A minibinder for the strands and loops of dUTP diphosphatase

The site on dUTP diphosphatase posed a problem of mixed chemistry. Leucines and phenylalanines lay on its strands among lysines, glutamates and exposed backbone groups, so a binder had to cover nonpolar surface while finding partners for the polar atoms beside it. All structures and outcomes described here were computed, and none was measured experimentally.

Target sequence: MRIGFKALHPDAVMPKYANDQAAGADLVANIKLTLNNERFTEFTLDPGERKLIKTGVALEMPPGIWAEVRGRSGLAYNQGIAILGGTIDSDYRGDIGVIMLNTGDEPFVVKHGERIAQLVVETYVRGHFVEKAELRETARGEGGFGSTGMAA

Starting minibinder, 81 residues: MKIRIILEPSPQSDQYVLDVIYPETRESLSFYADPDDSLGEIDEELTAEEAVEYLERFLEHATVEPTDAKPIRAIIEPLKM

Predicted starting complex, target first:
Amino acid sequence: MRIGFKALHPDAVMPKYANDQAAGADLVANIKLTLNNERFTEFTLDPGERKLIKTGVALEMPPGIWAEVRGRSGLAYNQGIAILGGTIDSDYRGDIGVIMLNTGDEPFVVKHGERIAQLVVETYVRGHFVEKAELRETARGEGGFGSTGMAA
Amino acid sequence: MKIRIILEPSPQSDQYVLDVIYPETRESLSFYADPDDSLGEIDEELTAEEAVEYLERFLEHATVEPTDAKPIRAIIEPLKM
Repeated sequence: MRIGFKALHPDAVMPKYANDQAAGADLVANIKLTLNNERFTEFTLDPGERKLIKTGVALEMPPGIWAEVRGRSGLAYNQGIAILGGTIDSDYRGDIGVIMLNTGDEPFVVKHGERIAQLVVETYVRGHFVEKAELRETARGEGGFGSTGMAA
Repeated sequence: MKIRIILEPSPQSDQYVLDVIYPETRESLSFYADPDDSLGEIDEELTAEEAVEYLERFLEHATVEPTDAKPIRAIIEPLKM
């Protein structure tokens, strides 16, 4: 499958898979501004904060696919970083942003050029919702969280 | 020098985003913001002096994440030179 890529900023990094079995392509932080020799290349994300981190990546995806911004397991486990939102529709041509939340208890520094998320390309099924007065009964019914069958 | 300032609603959240862009390099920084009624949407290339005036007014009239005020103030300093 071919996906168009456009660098919106000079240092934007094209998403790349780490290997042939990787499900997600790396997304790289693009947070650099230089004014009169002053360089700004990082943000601090304190516990409980969220920030929008741009990548400088714009995509052209064919109809019938979408992309999801997903977290990297190392950042999630070791640093407590969660990714919020992350649906990228096939017609979005803007800068892909990564919404990072620090669920940890220490400040996290996001640096320009670091891999901060991954992009997972998926097909989707568009639902056709039909209102009903009654729904078919199931063993689960209105139960959740393991209400059908034995727990574990 | 010219600085492009954009303040507009985010397509990815319920907040506004302030973009500070250097058009010559296309480098930028972005910040979530909750502006008060005195700040409208903007997308303009400003002189350094105009950008300083805008960003100082922005800091007075918008709520930003606690750790974003300092970087925004730090952007103002090289523009005064």

The binder met the target mainly through its second and third strands and its second helix. Each variant was made from the incumbent, the best design up to that point, and compared with it. Residues below belong to the binder unless they are called the target's.

The Y32→L variant was predicted to associate with the target more readily than the starting design, and it became the incumbent. On the third strand, tyrosine had rested against target K51 and L52, and leucine kept the same partners. The contacts therefore did not explain the gain, although a smaller aliphatic side chain may have fitted better between a leucine and the hydrocarbon stem of a lysine.

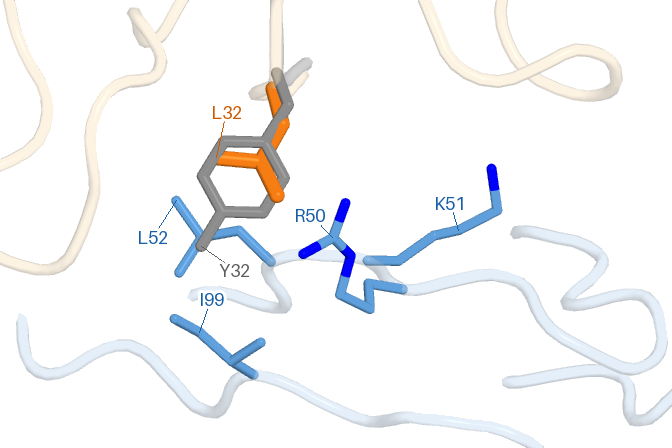
Y32→L beside target R50, K51, L52 and I99, with the old side chain gray, the new one orange and the target's residues blue. Each close-up shows one of several predicted models, with close polar atoms joined by dashes; the text follows the consensus of the predictions, so the two can differ.

The variant with R26→N and P71→T was a keeper, predicted to bind better, and both replacements were carried forward. On the third strand, asparagine preserved arginine's hydrogen bond to the backbone of target L8, and its own backbone still bonded to target H9. In the second helix, threonine grazed target F43, where proline had made no lasting contact. Elsewhere E65 gained a hydrogen bond to the backbone of target R50, and E27 lost its salt bridge to target K32. Removing a proline may have steadied the helix, but neither replacement was tested alone.

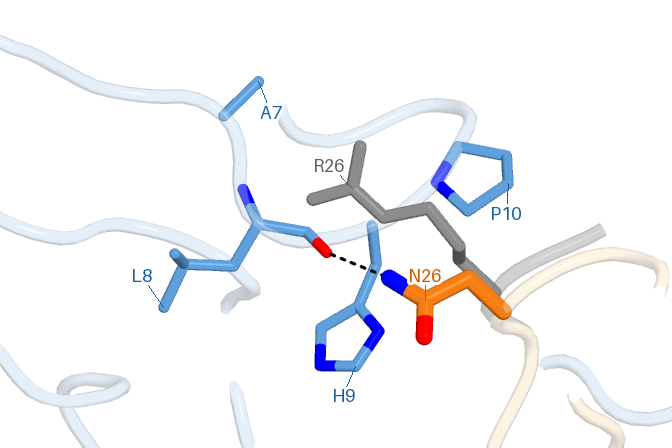
R26→N beside target A7, L8, H9 and P10.

Set against the incumbent, D19→Y was an equivalent binder in the prediction and was not kept. The second-strand aspartate had formed a salt bridge with target K54, whereas tyrosine lay against that lysine, whose hydrogen bond passed from binder S30 to S28. Packing apparently made up for the lost charge pair.

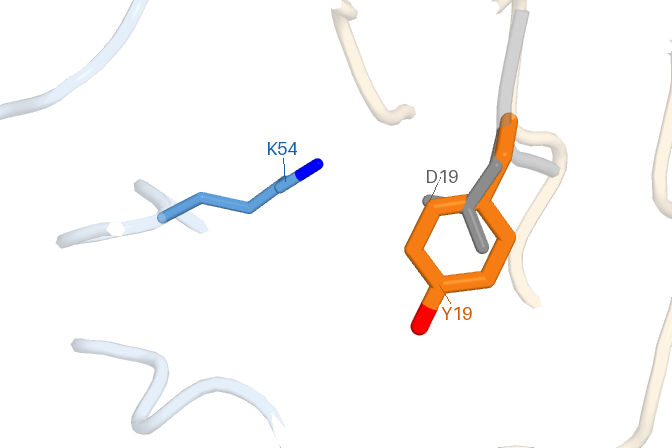
D19→Y beside target K54.

The takeaway for T63→I was that predicted binding held steady, so the incumbent stayed. Neither side chain made a lasting contact from this loop position, which presumably left the added hydrocarbon with no target surface to cover.

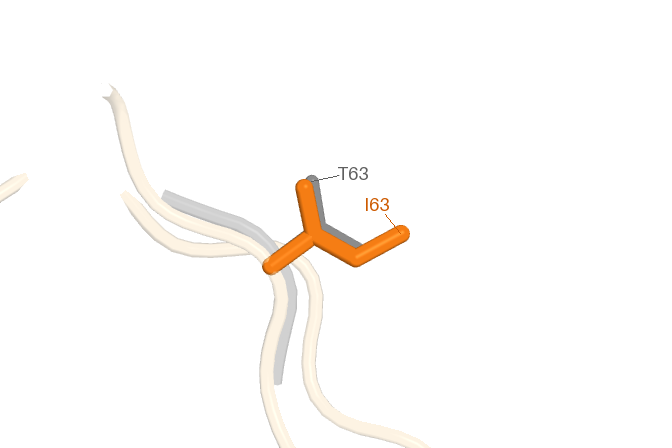
T63→I, with no target residue close enough to be drawn.

The outcome of I3→M was a complex of unchanged predicted stability, and isoleucine was retained. From the first strand, the longer methionine settled against target L35, which isoleucine had only brushed. Meanwhile P78 lost its contact with target F40, so the gain and loss may have cancelled.

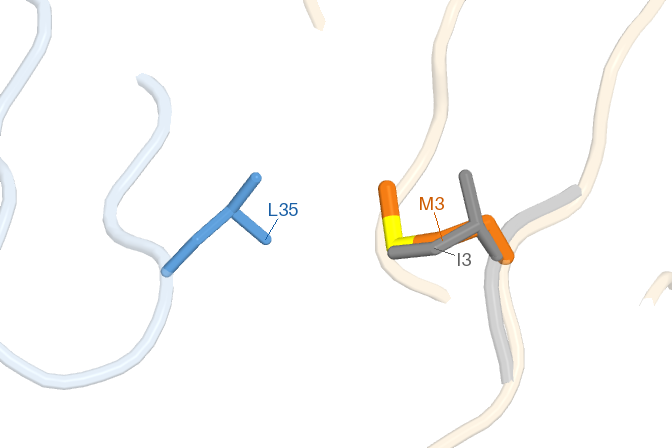
I3→M beside target L35.

The variant with Y22→D and E65→S was expected to associate about as readily as the incumbent and was set aside. On the second strand, aspartate gave up tyrosine's packing against target L35 and only skimmed target L33 and T34. In the loop, serine removed a negative charge near target E49 and hydrogen-bonded to target E49 and K51, in place of the bond to the backbone of target R50. V20 and I75 gained contacts with target L33 and L35 respectively, while T67 lost its packing against target D46. Relief of repulsion may have offset the loss of the ring, but the effects could not be separated.

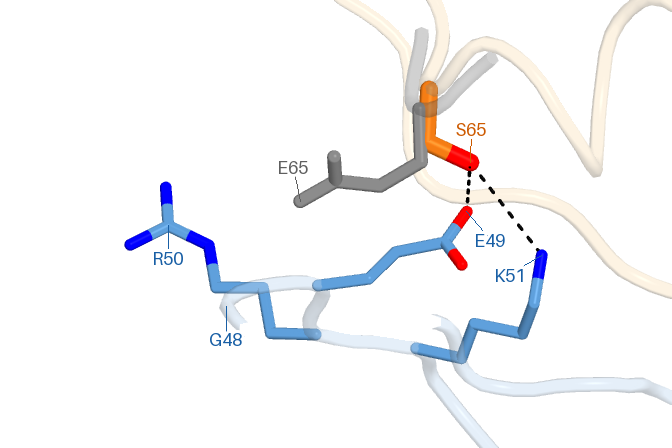
E65→S beside target G48, E49, R50 and K51.

The variant with E27→M and I75→V was one to drop, predicted to bind far worse. In the incumbent, E27 on the third strand lay along target K32 and L33 and hydrogen-bonded to the backbone of target T34, while I75 in the second helix met target F40. The variant could not be placed reliably on the target, so its contacts were unknown. Methionine lacks the carboxylate and valine has less reach than isoleucine, and either change could have been responsible.

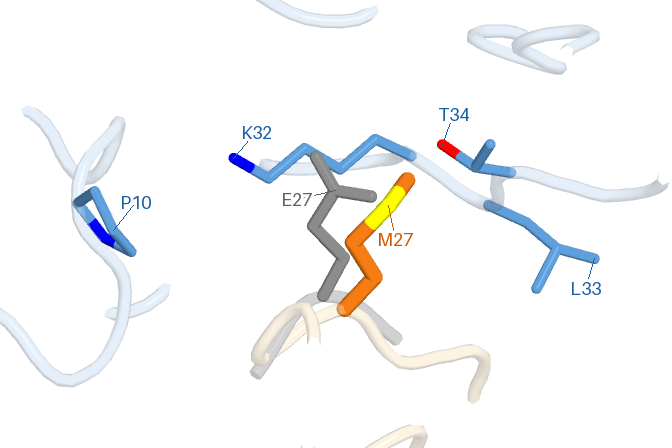
E27→M beside target P10, K32, L33 and T34.

Compared with the incumbent, the variant with E27→P and E65→R was a far weaker predicted binder and was discarded. It too had no trustworthy bound arrangement. Proline lacks a backbone amide hydrogen and could have distorted the strand next to S28, which paired with the backbone of target K32. Arginine might have complemented target E49 better than glutamate did, but any such benefit was undetectable in this pairing.

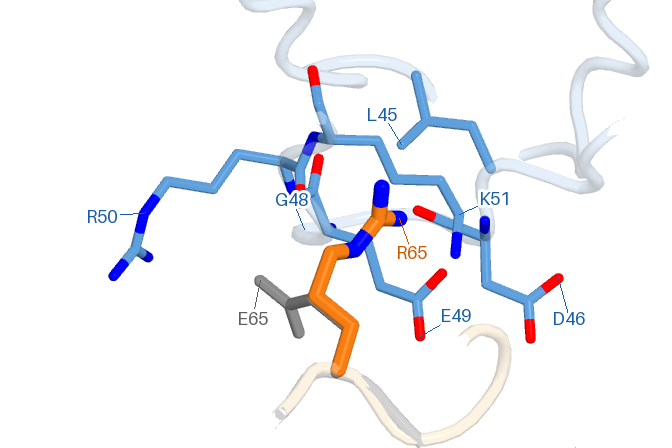
E65→R, laid onto the earlier design's pose, near target D46, E49, R50 and K51.

For Y22→F with F31→E, the lesson was that predicted binding deteriorated sharply, and neither was kept. Y22 had leaned on target L35 and F31, on the third strand, on target F43, but the variant's position was too uncertain to assign new contacts. Phenylalanine preserved the ring at position 22, where even aspartate had been tolerated alongside E65→S. Suspicion therefore fell, without proof, on F31→E, which put a charge where an aromatic ring had faced a nonpolar partner.

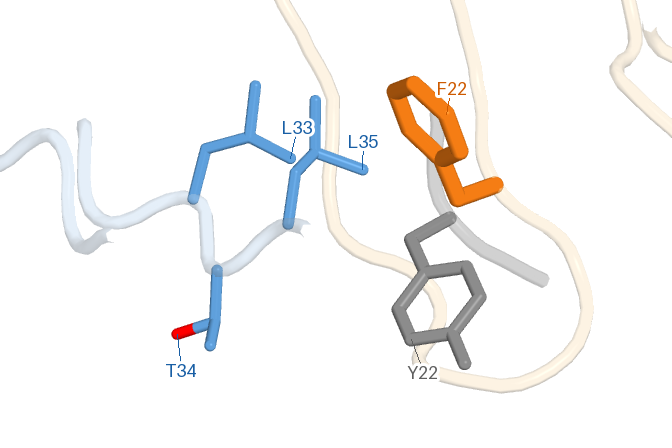
Y22→F beside target L33, T34 and L35.

The outcome of D68→P was a greatly destabilized complex in the prediction, so aspartate stayed. Its salt bridge from the second helix to target K51 gave way to simple packing. L32 also lost contact with that lysine, and E65 lost its bond to the backbone of target R50, although T71 sat more closely against target F43. The missing charge and proline's constraint on the backbone may both have contributed.

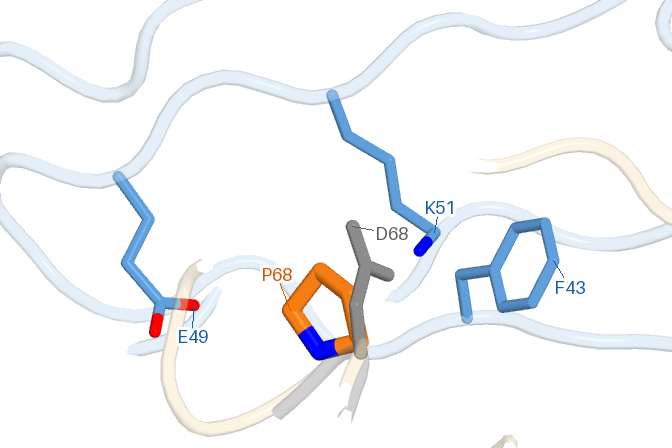
D68→P beside target F43, E49 and K51.

The T67→W variant was predicted to associate far less readily than the incumbent and was rejected. This second-helix threonine had hydrogen-bonded to the backbone of target T44 and to target E49 and K51. Tryptophan lay against target T44, D46 and E49 and bonded to target D46, but the earlier hydrogen bonds disappeared, as did that from E65 to target R50. A small hydroxyl-bearing side chain seemed to fit this polar cluster in a way a bulky indole could not.

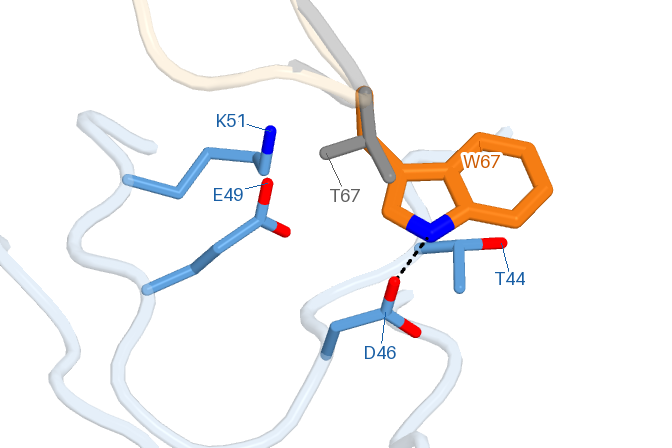
T67→W beside target T44, D46, E49 and K51.

The P78→A variant earned its place with better predicted binding and became the incumbent. Alanine, late in the second helix, kept proline's packing against target E38 and F40 and the backbone hydrogen bond to target N36, while losing contact with target L35. No new contact accounted for the improvement. Alanine favors helices, so a more regular backbone was one plausible reason.

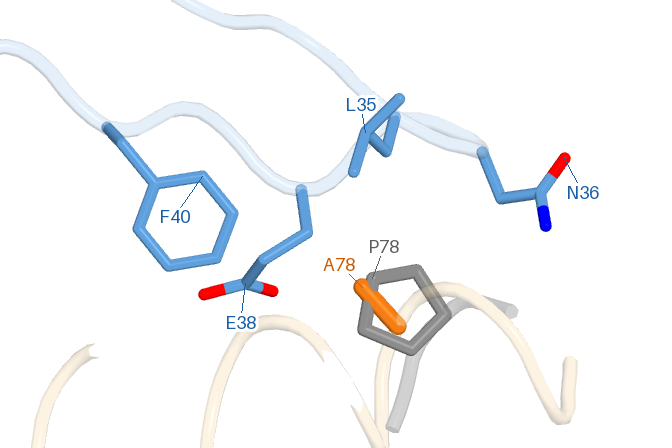
P78→A beside target L35, N36, E38 and F40.

Set against this new incumbent, the variant with K2→R and E60→K was computed to be an equivalent binder and was not adopted. These positions, in the first strand and first helix, had no persistent target contact before or after, which probably explained why even a charge reversal mattered so little.

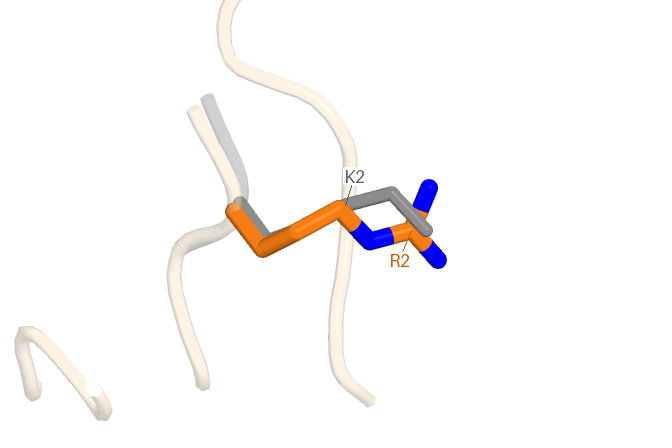
K2→R, with no target residue near enough to be drawn.

The takeaway for M81→K was that modelled binding stayed level, and methionine remained. It had only grazed target N36, whereas lysine lay against target E38 and formed a salt bridge with it. At a chain end, such a pair may barely repay the cost of shedding water and losing mobility.

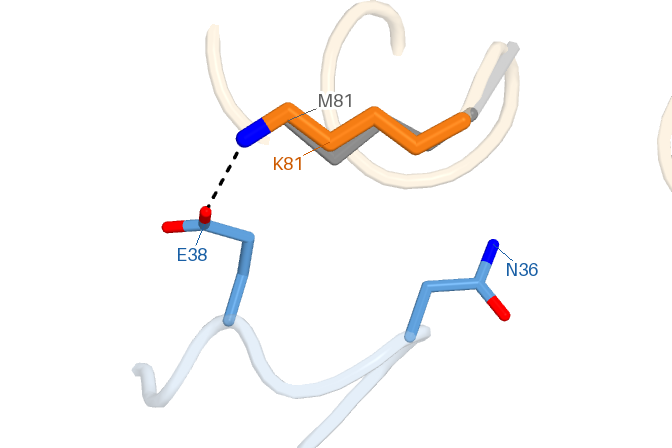
M81→K beside target N36 and E38.

The replacement Q15→F left the predicted stability of the complex unchanged and was not carried forward. The loop glutamine had made only glancing contact with target R50. Phenylalanine packed against that arginine, and E65 gained a salt bridge to it. Aromatic rings often pair well with arginine, and the contacts did not explain the absence of a gain.

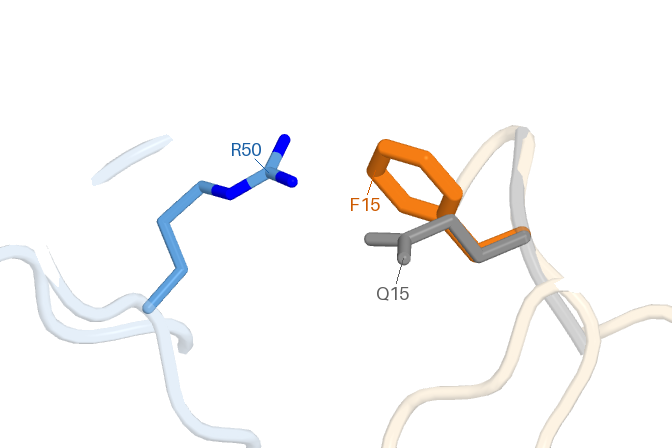
Q15→F beside target R50.

The V17→T variant was expected to associate as readily as the incumbent, which stayed in place. Valine on the second strand had rested against target L52, while the similarly shaped but more polar threonine scarcely reached it. That contact seemed to contribute little.

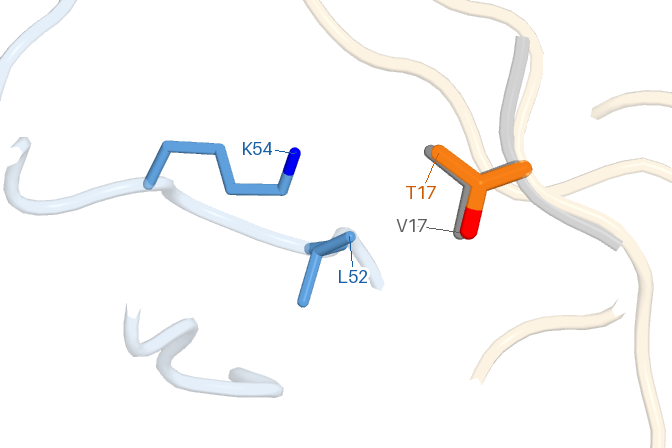
V17→T beside target L52 and K54.

The E27→Y variant was dropped, being predicted to bind worse. Tyrosine kept contact with target K32 but lay toward target H9, P10 and D11, hydrogen-bonding to the last of these. It gave up glutamate's packing against target L33 and its bond to the backbone of target T34. The original contacts appeared more valuable, a reading consistent with both paired variants that had removed E27.

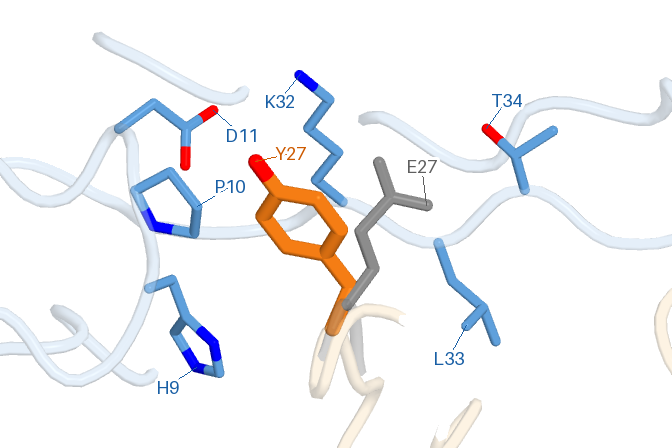
E27→Y among target H9, P10, D11, K32, L33 and T34.

Relative to the incumbent, L79→V was a comparable predicted binder and was not kept. Leucine in the second helix had packed against target L35, and the shorter valine only brushed target L35 and N36. Close packing here was apparently dispensable.

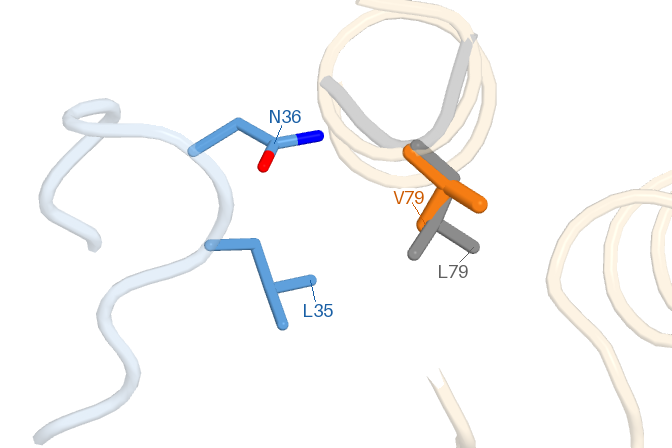
L79→V beside target L35 and N36.

The best design overall carried Y32→L, R26→N, P71→T and P78→A, and its predicted binding was far better than that of the start, with a confidently modelled interface.

Final sequence: MKIRIILEPSPQSDQYVLDVIYPETNESLSFLADPDDSLGEIDEELTAEEAVEYLERFLEHATVEPTDAKTIRAIIEALKM

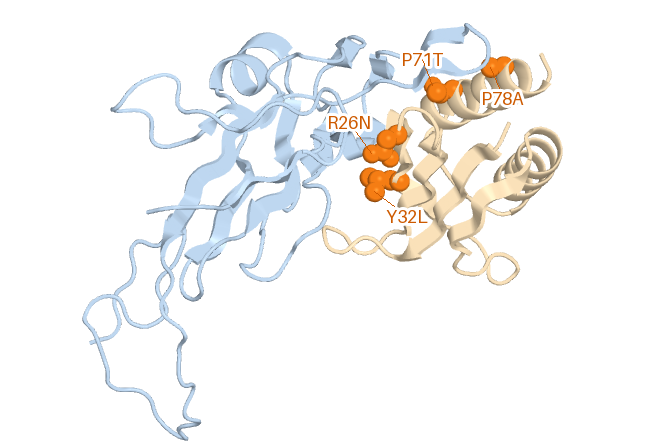
The whole final complex, with the target pale blue, the binder pale orange and the side chains that differ from the start as orange spheres.

The predictions favored a binder that rested on its third strand and second helix. Along the strand, this meant glutamate at 27 reaching the backbone of target T34, backbone pairing between S28 and target K32, nonpolar side chains at 29 and 31 against the patch around target F43, and leucine in preference to tyrosine at 32. In the helix, it meant a small hydrogen-bonding threonine at 67 and an acidic residue at 68 for the polar cluster around target E49 and K51, followed by nonpolar residues at 74, 75 and 78 over target F40, with alanine preferred to proline at 78. Asparagine at 26 and threonine at 71 were favored as a pair. The case for positions 28, 29 and 74 rested on modelled contacts alone, and 31 and 75 were changed only alongside other residues.

The predictions argued against replacing E27, adding bulk at 67 or putting proline at 68, and more tentatively against a charge at 31. Extra contacts at 3, 15 and 81 brought no predicted benefit, so they favored preserving the central polar network and its neighboring nonpolar packing over enlarging the interface.